# Redesigning a minibinder against SigR

The target is the ECF RNA polymerase sigma factor SigR from Rhodobacterales.

Target sequence: MSRFQTQLKDSLPHLWRYAYSLTRDSYRADDLVQDCVERALRKKSQWDSTRGLKPWLMTILLNLFRDRYRAQVAEVAFVEDYVGGAEDTRWEDRAKLREVVQRLHSLPEGQRQALQLVAFGGLSYAEVSDVLGVPIGTVLSRVARARASLSEVREHRKPELRSVK

Starting minibinder: MEEPEDFSISEFVEFFLENIFVPGITRAALLFLFYLDKGLGKGKSASEIFREAVEELDEEERKEFEEMIRRLNEWLRRRRR

Structure prediction before any mutation:
């Protein structure tokens, strides 16, 4: 198996997780991953093989997502809400989990994108900087703000700053 | 790998909001949240979801998951007191 084929295969779980984090729909995620792989194979000679394949794939995937969904966000929301499987889980517990997921999706776009690429794309902060086209300091601040917004501790900021270390 | 002790979804959500952004476990906590959200909608138990998630992790992710589960189990024990 070639180096490209090996790295592509190793990237598929992250690619799918990231696609699902963007679409919140398994069918849309499968379609995006398939299209991303097809485009990567066609443009294989454009890949800078001195750099990791995964960030290049995430760039392709993000661009495909933006092109496909920049005007049609509402369609995805309806599909997710009505995939109701078994009723084994209590409504209250699922509502609490869904509220946290909603908070993730309500983050400012830059913060959400940085967090999703790190968490689901499996990228380093430097690789996220390359994918999003922003300085690494901006990636760091976006991740930190996202963590603060999601944490209950954010509202109880401690006044004892810089007990520094 | 250590398995999670019995927990409710409400308990995991509280753990996530209080502890998830401790350095070293951020990705694991977001990944487990992701797998729980996906699997609960399909009627799977938390145990089934955990086992499926572990099968899909690379070595770094598995180490982070292990640390997250250790912290979750400690957090659960403290709440029982």
């Amino acid at each position: 198996m070639s180096r490209f084929q090996t790295q592509l295969k190793d990237s598929l779980p992250h690619l799918w997780r990231y696609a699902y984090s963007l679409t919140r729909d398994s069918y849309r995620a499968d379609d995006l991953v398939q299209d991303c792989v097809e485009r990567a194979l066609r443009k294989k000679s454009q890949w800078d093989s001195t750099r990791g394949l995964k960030p290049w794939l995430m760039t392709i995937l993000l661009n495909l997502f933006r092109d496909r969904y920049r005007a049609q966000v509402a369609e995805v929301a309806f599909v997710e809400d009505y995939v109701g499987g078994a009723e084994d889980t209590r409504w209250e517990d699922r509502a609490k989990l869904r509220e946290v997921v909603q908070r993730l999706h309500s983050l400012p776009e830059g913060q959400r994108q940085a967090l999703q690429l790190v968490a689901f794309g499996g990228l380093s902060y430097a690789e996220v900087s390359d994918v999003l086209g922003v300085p690494i300091g901006t990636v760091l601040s976006r991740v930190a703000r996202a963590r603060a917004s999601l944490s209950e501790v954010r509202e109880h900021r401690k006044p004892e700053l810089r007990s520094v270390k | 790998m250590e398995e999670p002790e019995d927990f409710s979804i409400s308990e995991f959500v509280e753990f996530f909001l209080e502890n998830i952004f401790v350095p070293g476990i951020t990705r694991a906590a977001l990944l487990f949240l992701f797998y729980l959200d996906k699997g609960l909608g399909k009627g799977k138990s938390a145990s089934e979801i955990f086992r499926e998630a572990v099968e899909e992790l690379d070595e770094e992710e598995r180490k982070e998951f292990e640390e997250m589960i250790r912290r979750l189990n400690e957090w659960l024990r403290r709440r029982r007191r």

Every structure and every effect on binding described here comes from computation, not from an experiment.

## Tryptophan in place of Phe34

The binder's Phe34, in helix 2, rests against the target's Trp16, Arg17, Tyr20 and Phe120. Tryptophan here is predicted to be damaging. It keeps Tyr20 and Phe120 but loses the others, suggesting that the larger ring fits this site less well.

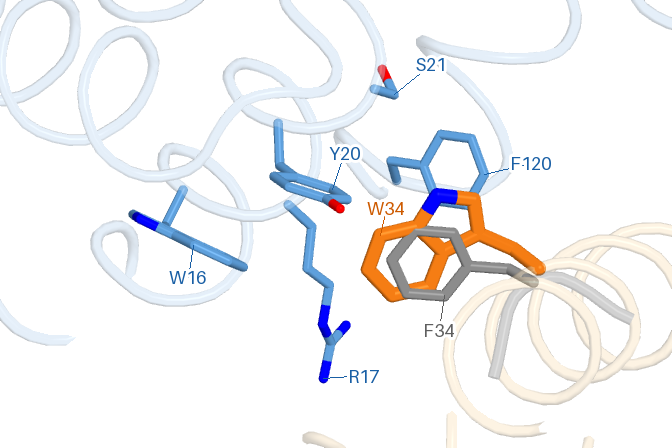
Tryptophan in place of Phe34 near Trp16, Arg17, Tyr20 and Phe120, with the old side chain gray, the new one orange and the target's residues blue. In every panel, a dashed line is a polar contact in that particular model; only those that persist from model to model count as bonds in the text.

## Leucine in place of Tyr35, phenylalanine in place of Leu40 and Leu57

In the binder, Tyr35 hydrogen-bonds to the target's Arg17, Leu57 grazes that arginine, and Leu40 brushes the target's Arg94 and Leu97. The combination is predicted to be damaging. Phe40 and Phe57 settle against Arg94 and Arg17 respectively, but Leu35 loses touch with SigR and the binder shifts. The missing hydrogen bond may contribute, though no substitution is isolated.

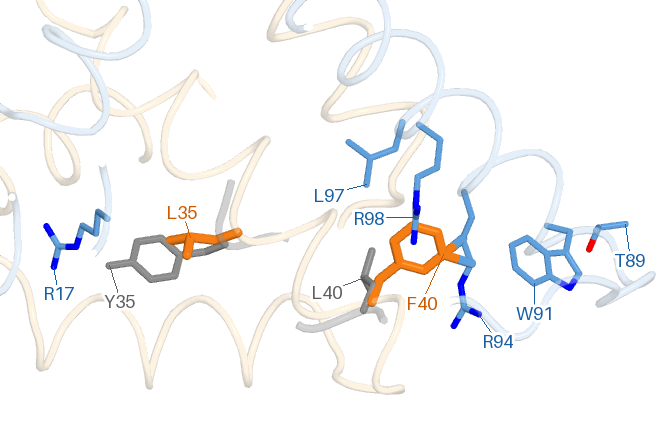
Phenylalanine in place of Leu40 and leucine in place of Tyr35, with the target's Arg17, Arg94 and Leu97.

## Isoleucine in place of Val22, glutamate in place of Leu33, proline in place of Glu56

The binder's Val22 skims SigR's Arg147, Leu33 lies against its Leu97 and Val100, and the Glu56 backbone hydrogen-bonds to its Arg17. This variant is predicted to be severely damaging, and no reliable complex emerges. A charge facing hydrophobic side chains is one plausible cause, and proline's backbone constraint is another.

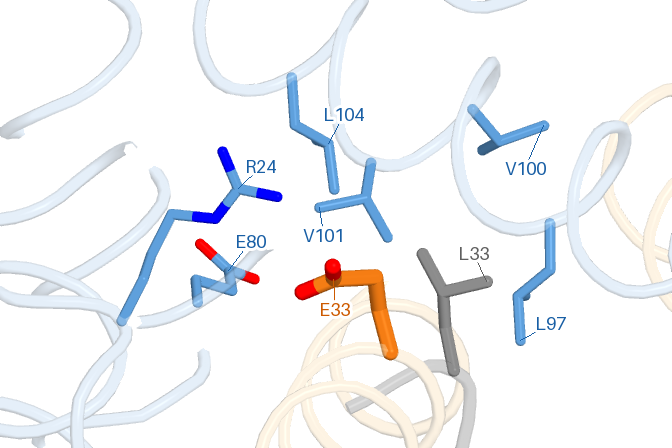
Glutamate in place of Leu33, overlaid on the starting pose near the target's Leu97, Val100 and Val101.

## Glycine in place of Tyr35, proline in place of Asp37, serine in place of Glu61

The binder's Tyr35 hydrogen-bonds to the target's Arg17, and Asp37 touches the target's Val101. Glu61 forms a salt bridge with Arg17 and a hydrogen bond with SigR's His14. Together the substitutions are predicted to be highly damaging, leaving the binder's placement uncertain. Glycine and proline probably destabilize helix 2, while serine cannot supply Glu61's charge.

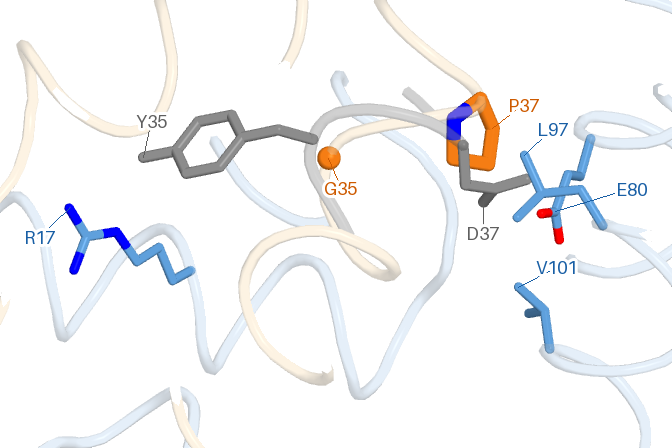
Proline in place of Asp37 and glycine in place of Tyr35, overlaid on the starting pose beside the target's Arg17 and Val101.

## Alanine in place of Leu31

Leu31, in the binder's helix 2, contacts the target's Arg17 and Phe120. Trimming it is predicted to be damaging. Alanine only grazes Phe120, and the binder's Phe34 also loses Arg17, so leucine's bulk probably helps fill this patch.

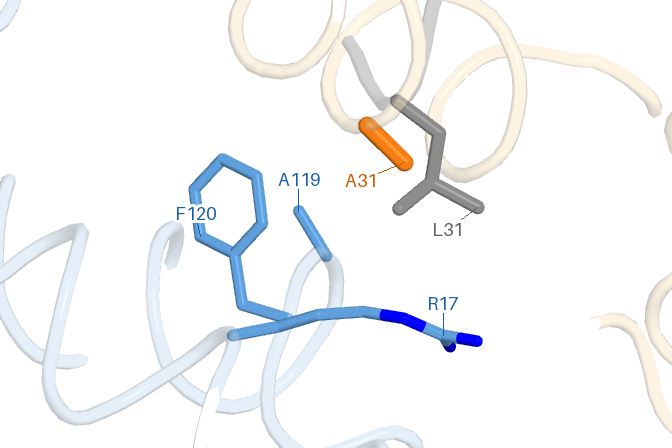
Alanine in place of Leu31, with the target's Arg17, Ala119 and Phe120.

## Aspartate in place of Thr26

The binder's Thr26, early in helix 2, makes only glancing contact with the target's Arg147. Aspartate is predicted to be strongly advantageous, and this variant becomes the current lead. Asp26 forms a salt bridge with Arg147, which likely outweighs the loss of a backbone hydrogen bond from the binder's Phe21 to that arginine. The binder's Leu17 and Ile20 also gain contacts with the target's Arg154 and Leu150, respectively.

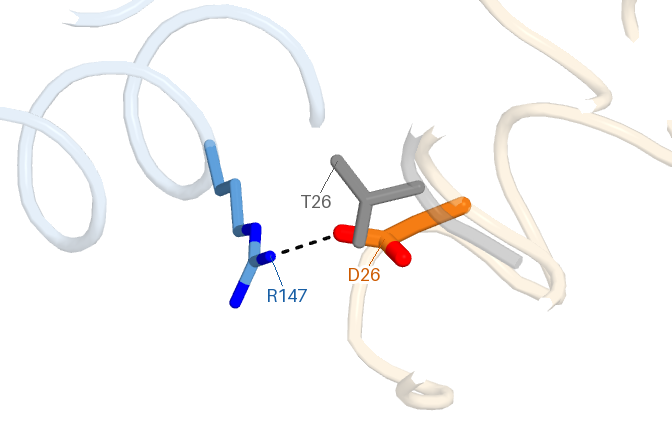
Aspartate in place of Thr26, beside the target's Arg147.

## Phenylalanine in place of Leu30, arginine in place of Phe34 and Lys42

In the current lead, Leu30 nestles against SigR's Leu115, Ala119 and Phe120. Phe34 meets the target's Arg17, Tyr20, Ser21 and Phe120, while Lys42 brushes its Ser26. The set is predicted to be very damaging, with no dependable binding arrangement. Phe30 may crowd its site, and Arg34 would trade an aromatic ring for a positive charge near Arg17.

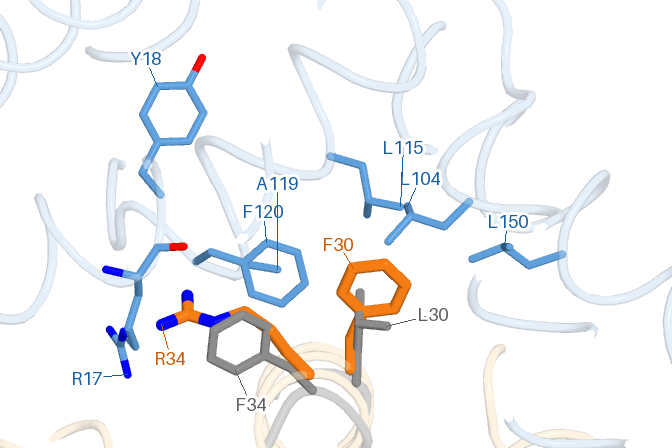
Arginine in place of Phe34 and phenylalanine in place of Leu30, overlaid on the lead's pose near the target's Arg17, Leu115, Ala119 and Phe120.

## Aspartate in place of Tyr35

The current lead's Tyr35 leans against the target's Arg17. Aspartate is predicted to be severely damaging. Despite its opposite charge, it makes no lasting contact with the arginine, and the binder's Phe34 loses Arg17 too. Tyrosine's reach and broad ring seem to matter more here than charge.

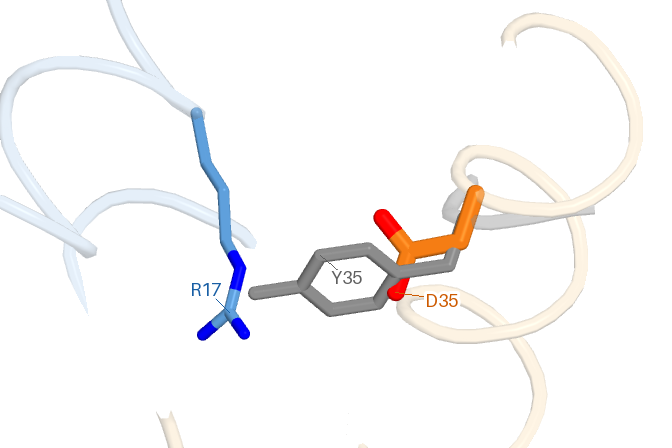
Aspartate in place of Tyr35, with the target's Arg17.

## Tyrosine in place of Phe34

The binder's Phe34 sits among the target's Arg17, Tyr20, Ser21 and Phe120. Adding a hydroxyl is predicted to be damaging. Tyr34 loses Ser21, retains the rest and makes no hydrogen bond to SigR. As with tryptophan, the site appears to disfavor a larger, more polar ring.

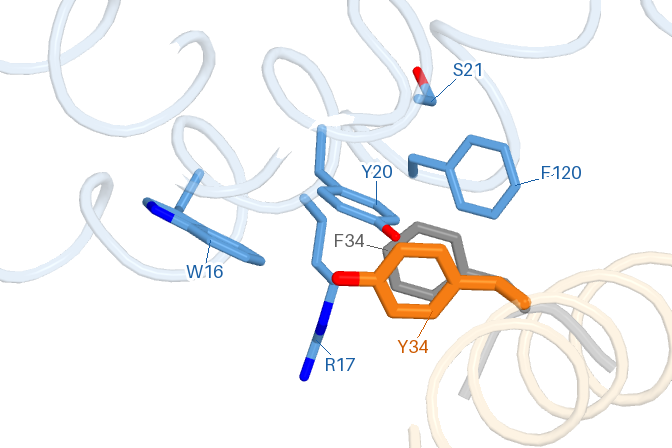
Tyrosine in place of Phe34, among the target's Arg17, Tyr20, Ser21 and Phe120.

## Valine in place of Ile9, tryptophan in place of Glu18, glutamine in place of Asp37

In the binder's helix 1, Ile9 touches SigR's Asp93 and Leu97, and Glu18 grazes its Arg154. Asp37, in helix 2, meets the target's Leu97 and Val101. The trio is predicted to be highly damaging. Val9 keeps its partners, Trp18 rests on Arg154, and Gln37 retains only Val101. These modest changes do not readily explain so large a decline.

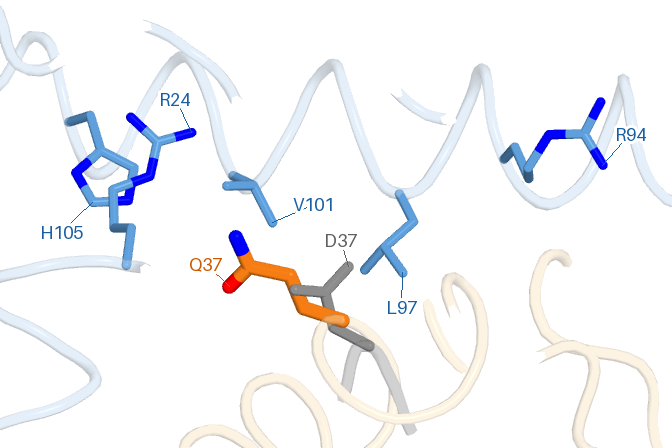
Glutamine in place of Asp37, near the target's Arg24, Leu97 and Val101.

## Phenylalanine in place of Leu72

Leu72, in the binder's helix 4, has no persistent contact with SigR. Phenylalanine is predicted to be advantageous and joins Asp26 in the current lead. It also stays clear of the target, so the contacts offer no explanation, though better packing within the binder is possible.

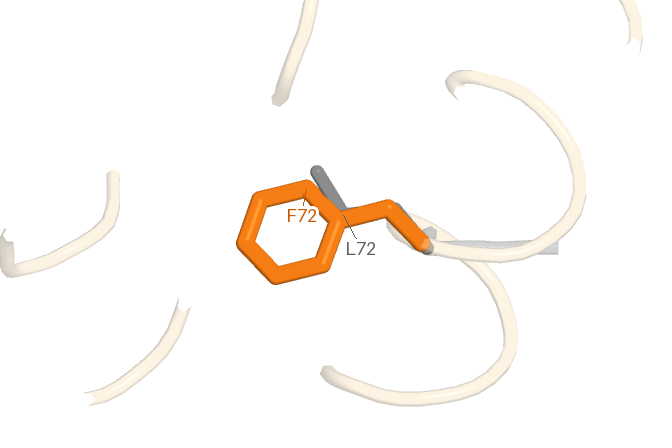
Phenylalanine in place of Leu72, with no target residue close enough to draw.

## Glutamate in place of Phe21

The binder's Phe21, in the loop after helix 1, lies against the target's Arg147 and Ser151. Glutamate is predicted to be tolerated, with essentially no change, and is not carried forward. It still touches Arg147 and hydrogen-bonds to Ser151, perhaps making up for the lost ring.

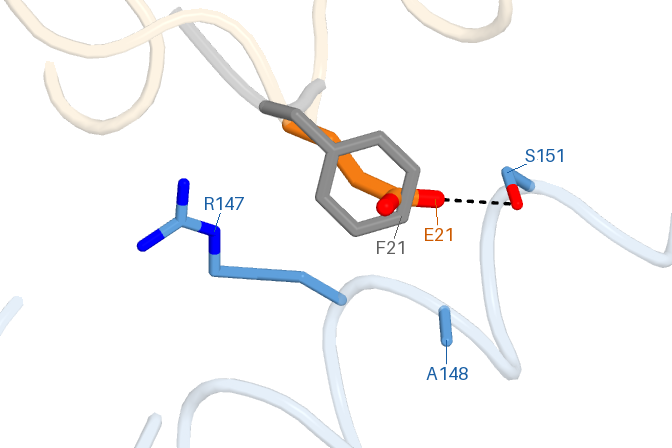
Glutamate in place of Phe21, with the target's Arg147, Ala148 and Ser151.

## Glutamate in place of Phe21, leucine in place of Ala29, lysine in place of Arg79

The binder's Phe21 contacts SigR's Arg147 and Ser151, whereas Ala29 and Arg79 have no regular partners on the target. This combination is predicted to be advantageous, and all three substitutions enter the current lead. Glu21 hydrogen-bonds to Ser151 and touches Arg147 and Ala148, while Leu29 and Lys79 stay off the interface. Since glutamate alone was neutral, the gain seems to need one or both of its companions, perhaps acting through the binder's fold.

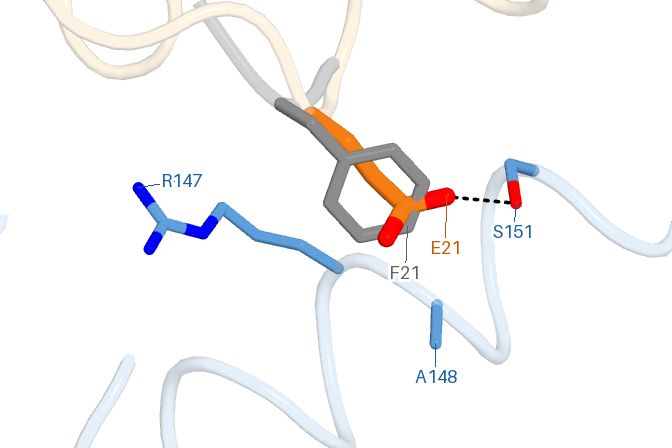
Glutamate in place of Phe21 in the combined variant, beside the target's Arg147, Ala148 and Ser151.

## Methionine in place of Leu33

The current lead's Leu33 covers the target's Leu97, Val100 and Val101. Methionine is predicted to be tolerated but brings no gain, so leucine stays. Met33 loses Leu97 and keeps both valines, suggesting that this hydrophobic patch accepts more than one nonpolar shape.

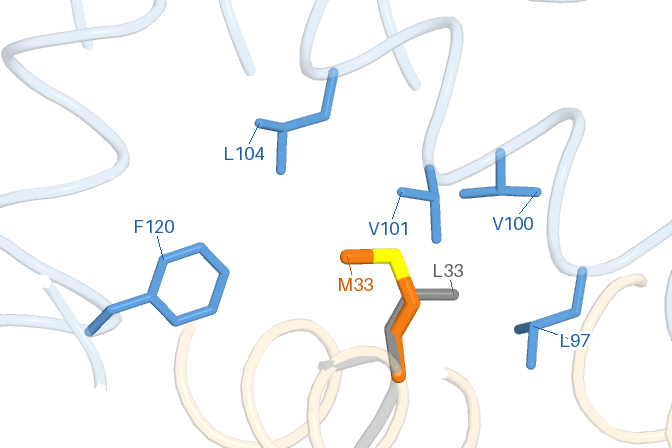
Methionine in place of Leu33, with the target's Leu97, Val100 and Val101.

## Asparagine in place of Asp26, phenylalanine in place of Leu40, arginine in place of Glu61

The binder's Asp26 and Glu61 form salt bridges with SigR's Arg147 and Arg17, respectively. Glu61 also hydrogen-bonds to the target's His14, and Leu40 skims its Arg94 and Leu97. The variant is predicted to be damaging. Asn26 hydrogen-bonds to Arg147, Arg61 only brushes His14 and Gly122, and Phe40 spreads across the target's Arg90, Asp93, Arg94 and Leu97. Losing the salt bridges probably outweighs that extra packing, though the effects cannot be separated.

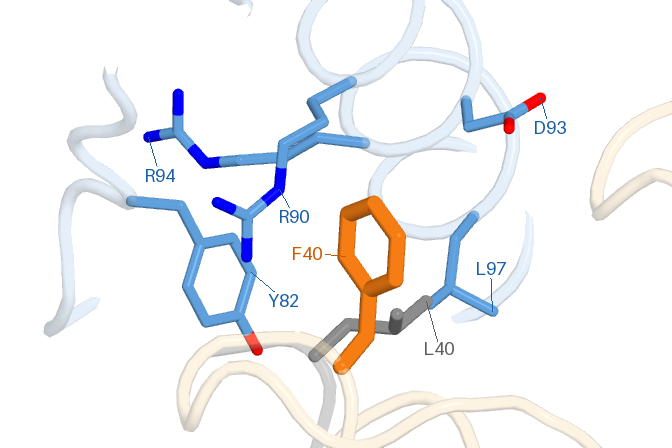
Phenylalanine in place of Leu40, near the target's Arg90, Asp93, Arg94 and Leu97.

## Arginine in place of Lys38

The binder's Lys38 runs alongside the target's Trp16 and Tyr20. Arginine is predicted to be tolerated, a neutral swap that is not kept. Arg38 retains only Trp16, while the binder's Tyr35 regains its hydrogen bond to the target's Arg17. Either long, basic side chain seems adequate here.

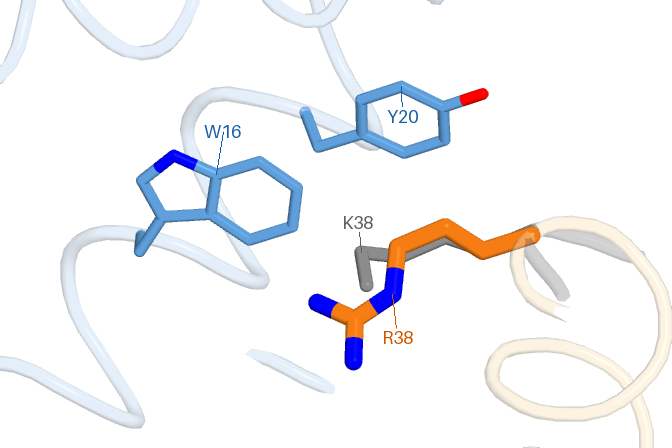
Arginine in place of Lys38, with the target's Trp16 and Tyr20.

## What SigR wants from a binder

The best design carries Glu21, Asp26, Leu29, Phe72 and Lys79. It is predicted to bind much better than the starting design, with a confidently modelled interface.

Final sequence: MEEPEDFSISEFVEFFLENIEVPGIDRALLLFLFYLDKGLGKGKSASEIFREAVEELDEEERKEFEEMIRRFNEWLRRKRR

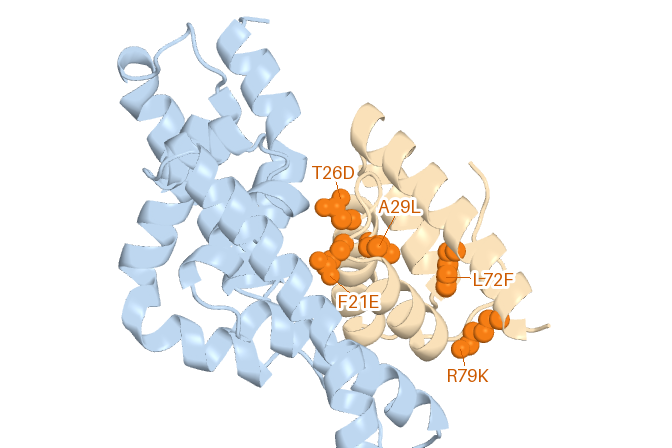
The final complex, with the target pale blue, the binder pale orange and the side chains that differ from the start as orange spheres.

The predictions favor an acidic residue at binder position 26 to pair with the target's Arg147, the largest gain from any substitution. Around the target's Arg17, they favor keeping the binder's Leu31, Phe34 and Tyr35 for packing and, on less direct evidence, Glu61 for its salt bridge.

The binder's Leu30 and Leu33 cover hydrophobic patches at the target's Leu115 and Ala119 and at Leu97, Val100 and Val101, and helix 1 extends that coverage. Position 33 also accepts methionine, position 21 takes phenylalanine or glutamate, and position 38 takes lysine or arginine. Residues away from the interface, such as Phe72, can help too.

The predictions disfavor enlarging Phe34, trimming Leu31 or replacing Tyr35 with a short acidic side chain. Glycine or proline within helix 2, and charges at positions 33 or 34, also look risky, although they appear only alongside other substitutions.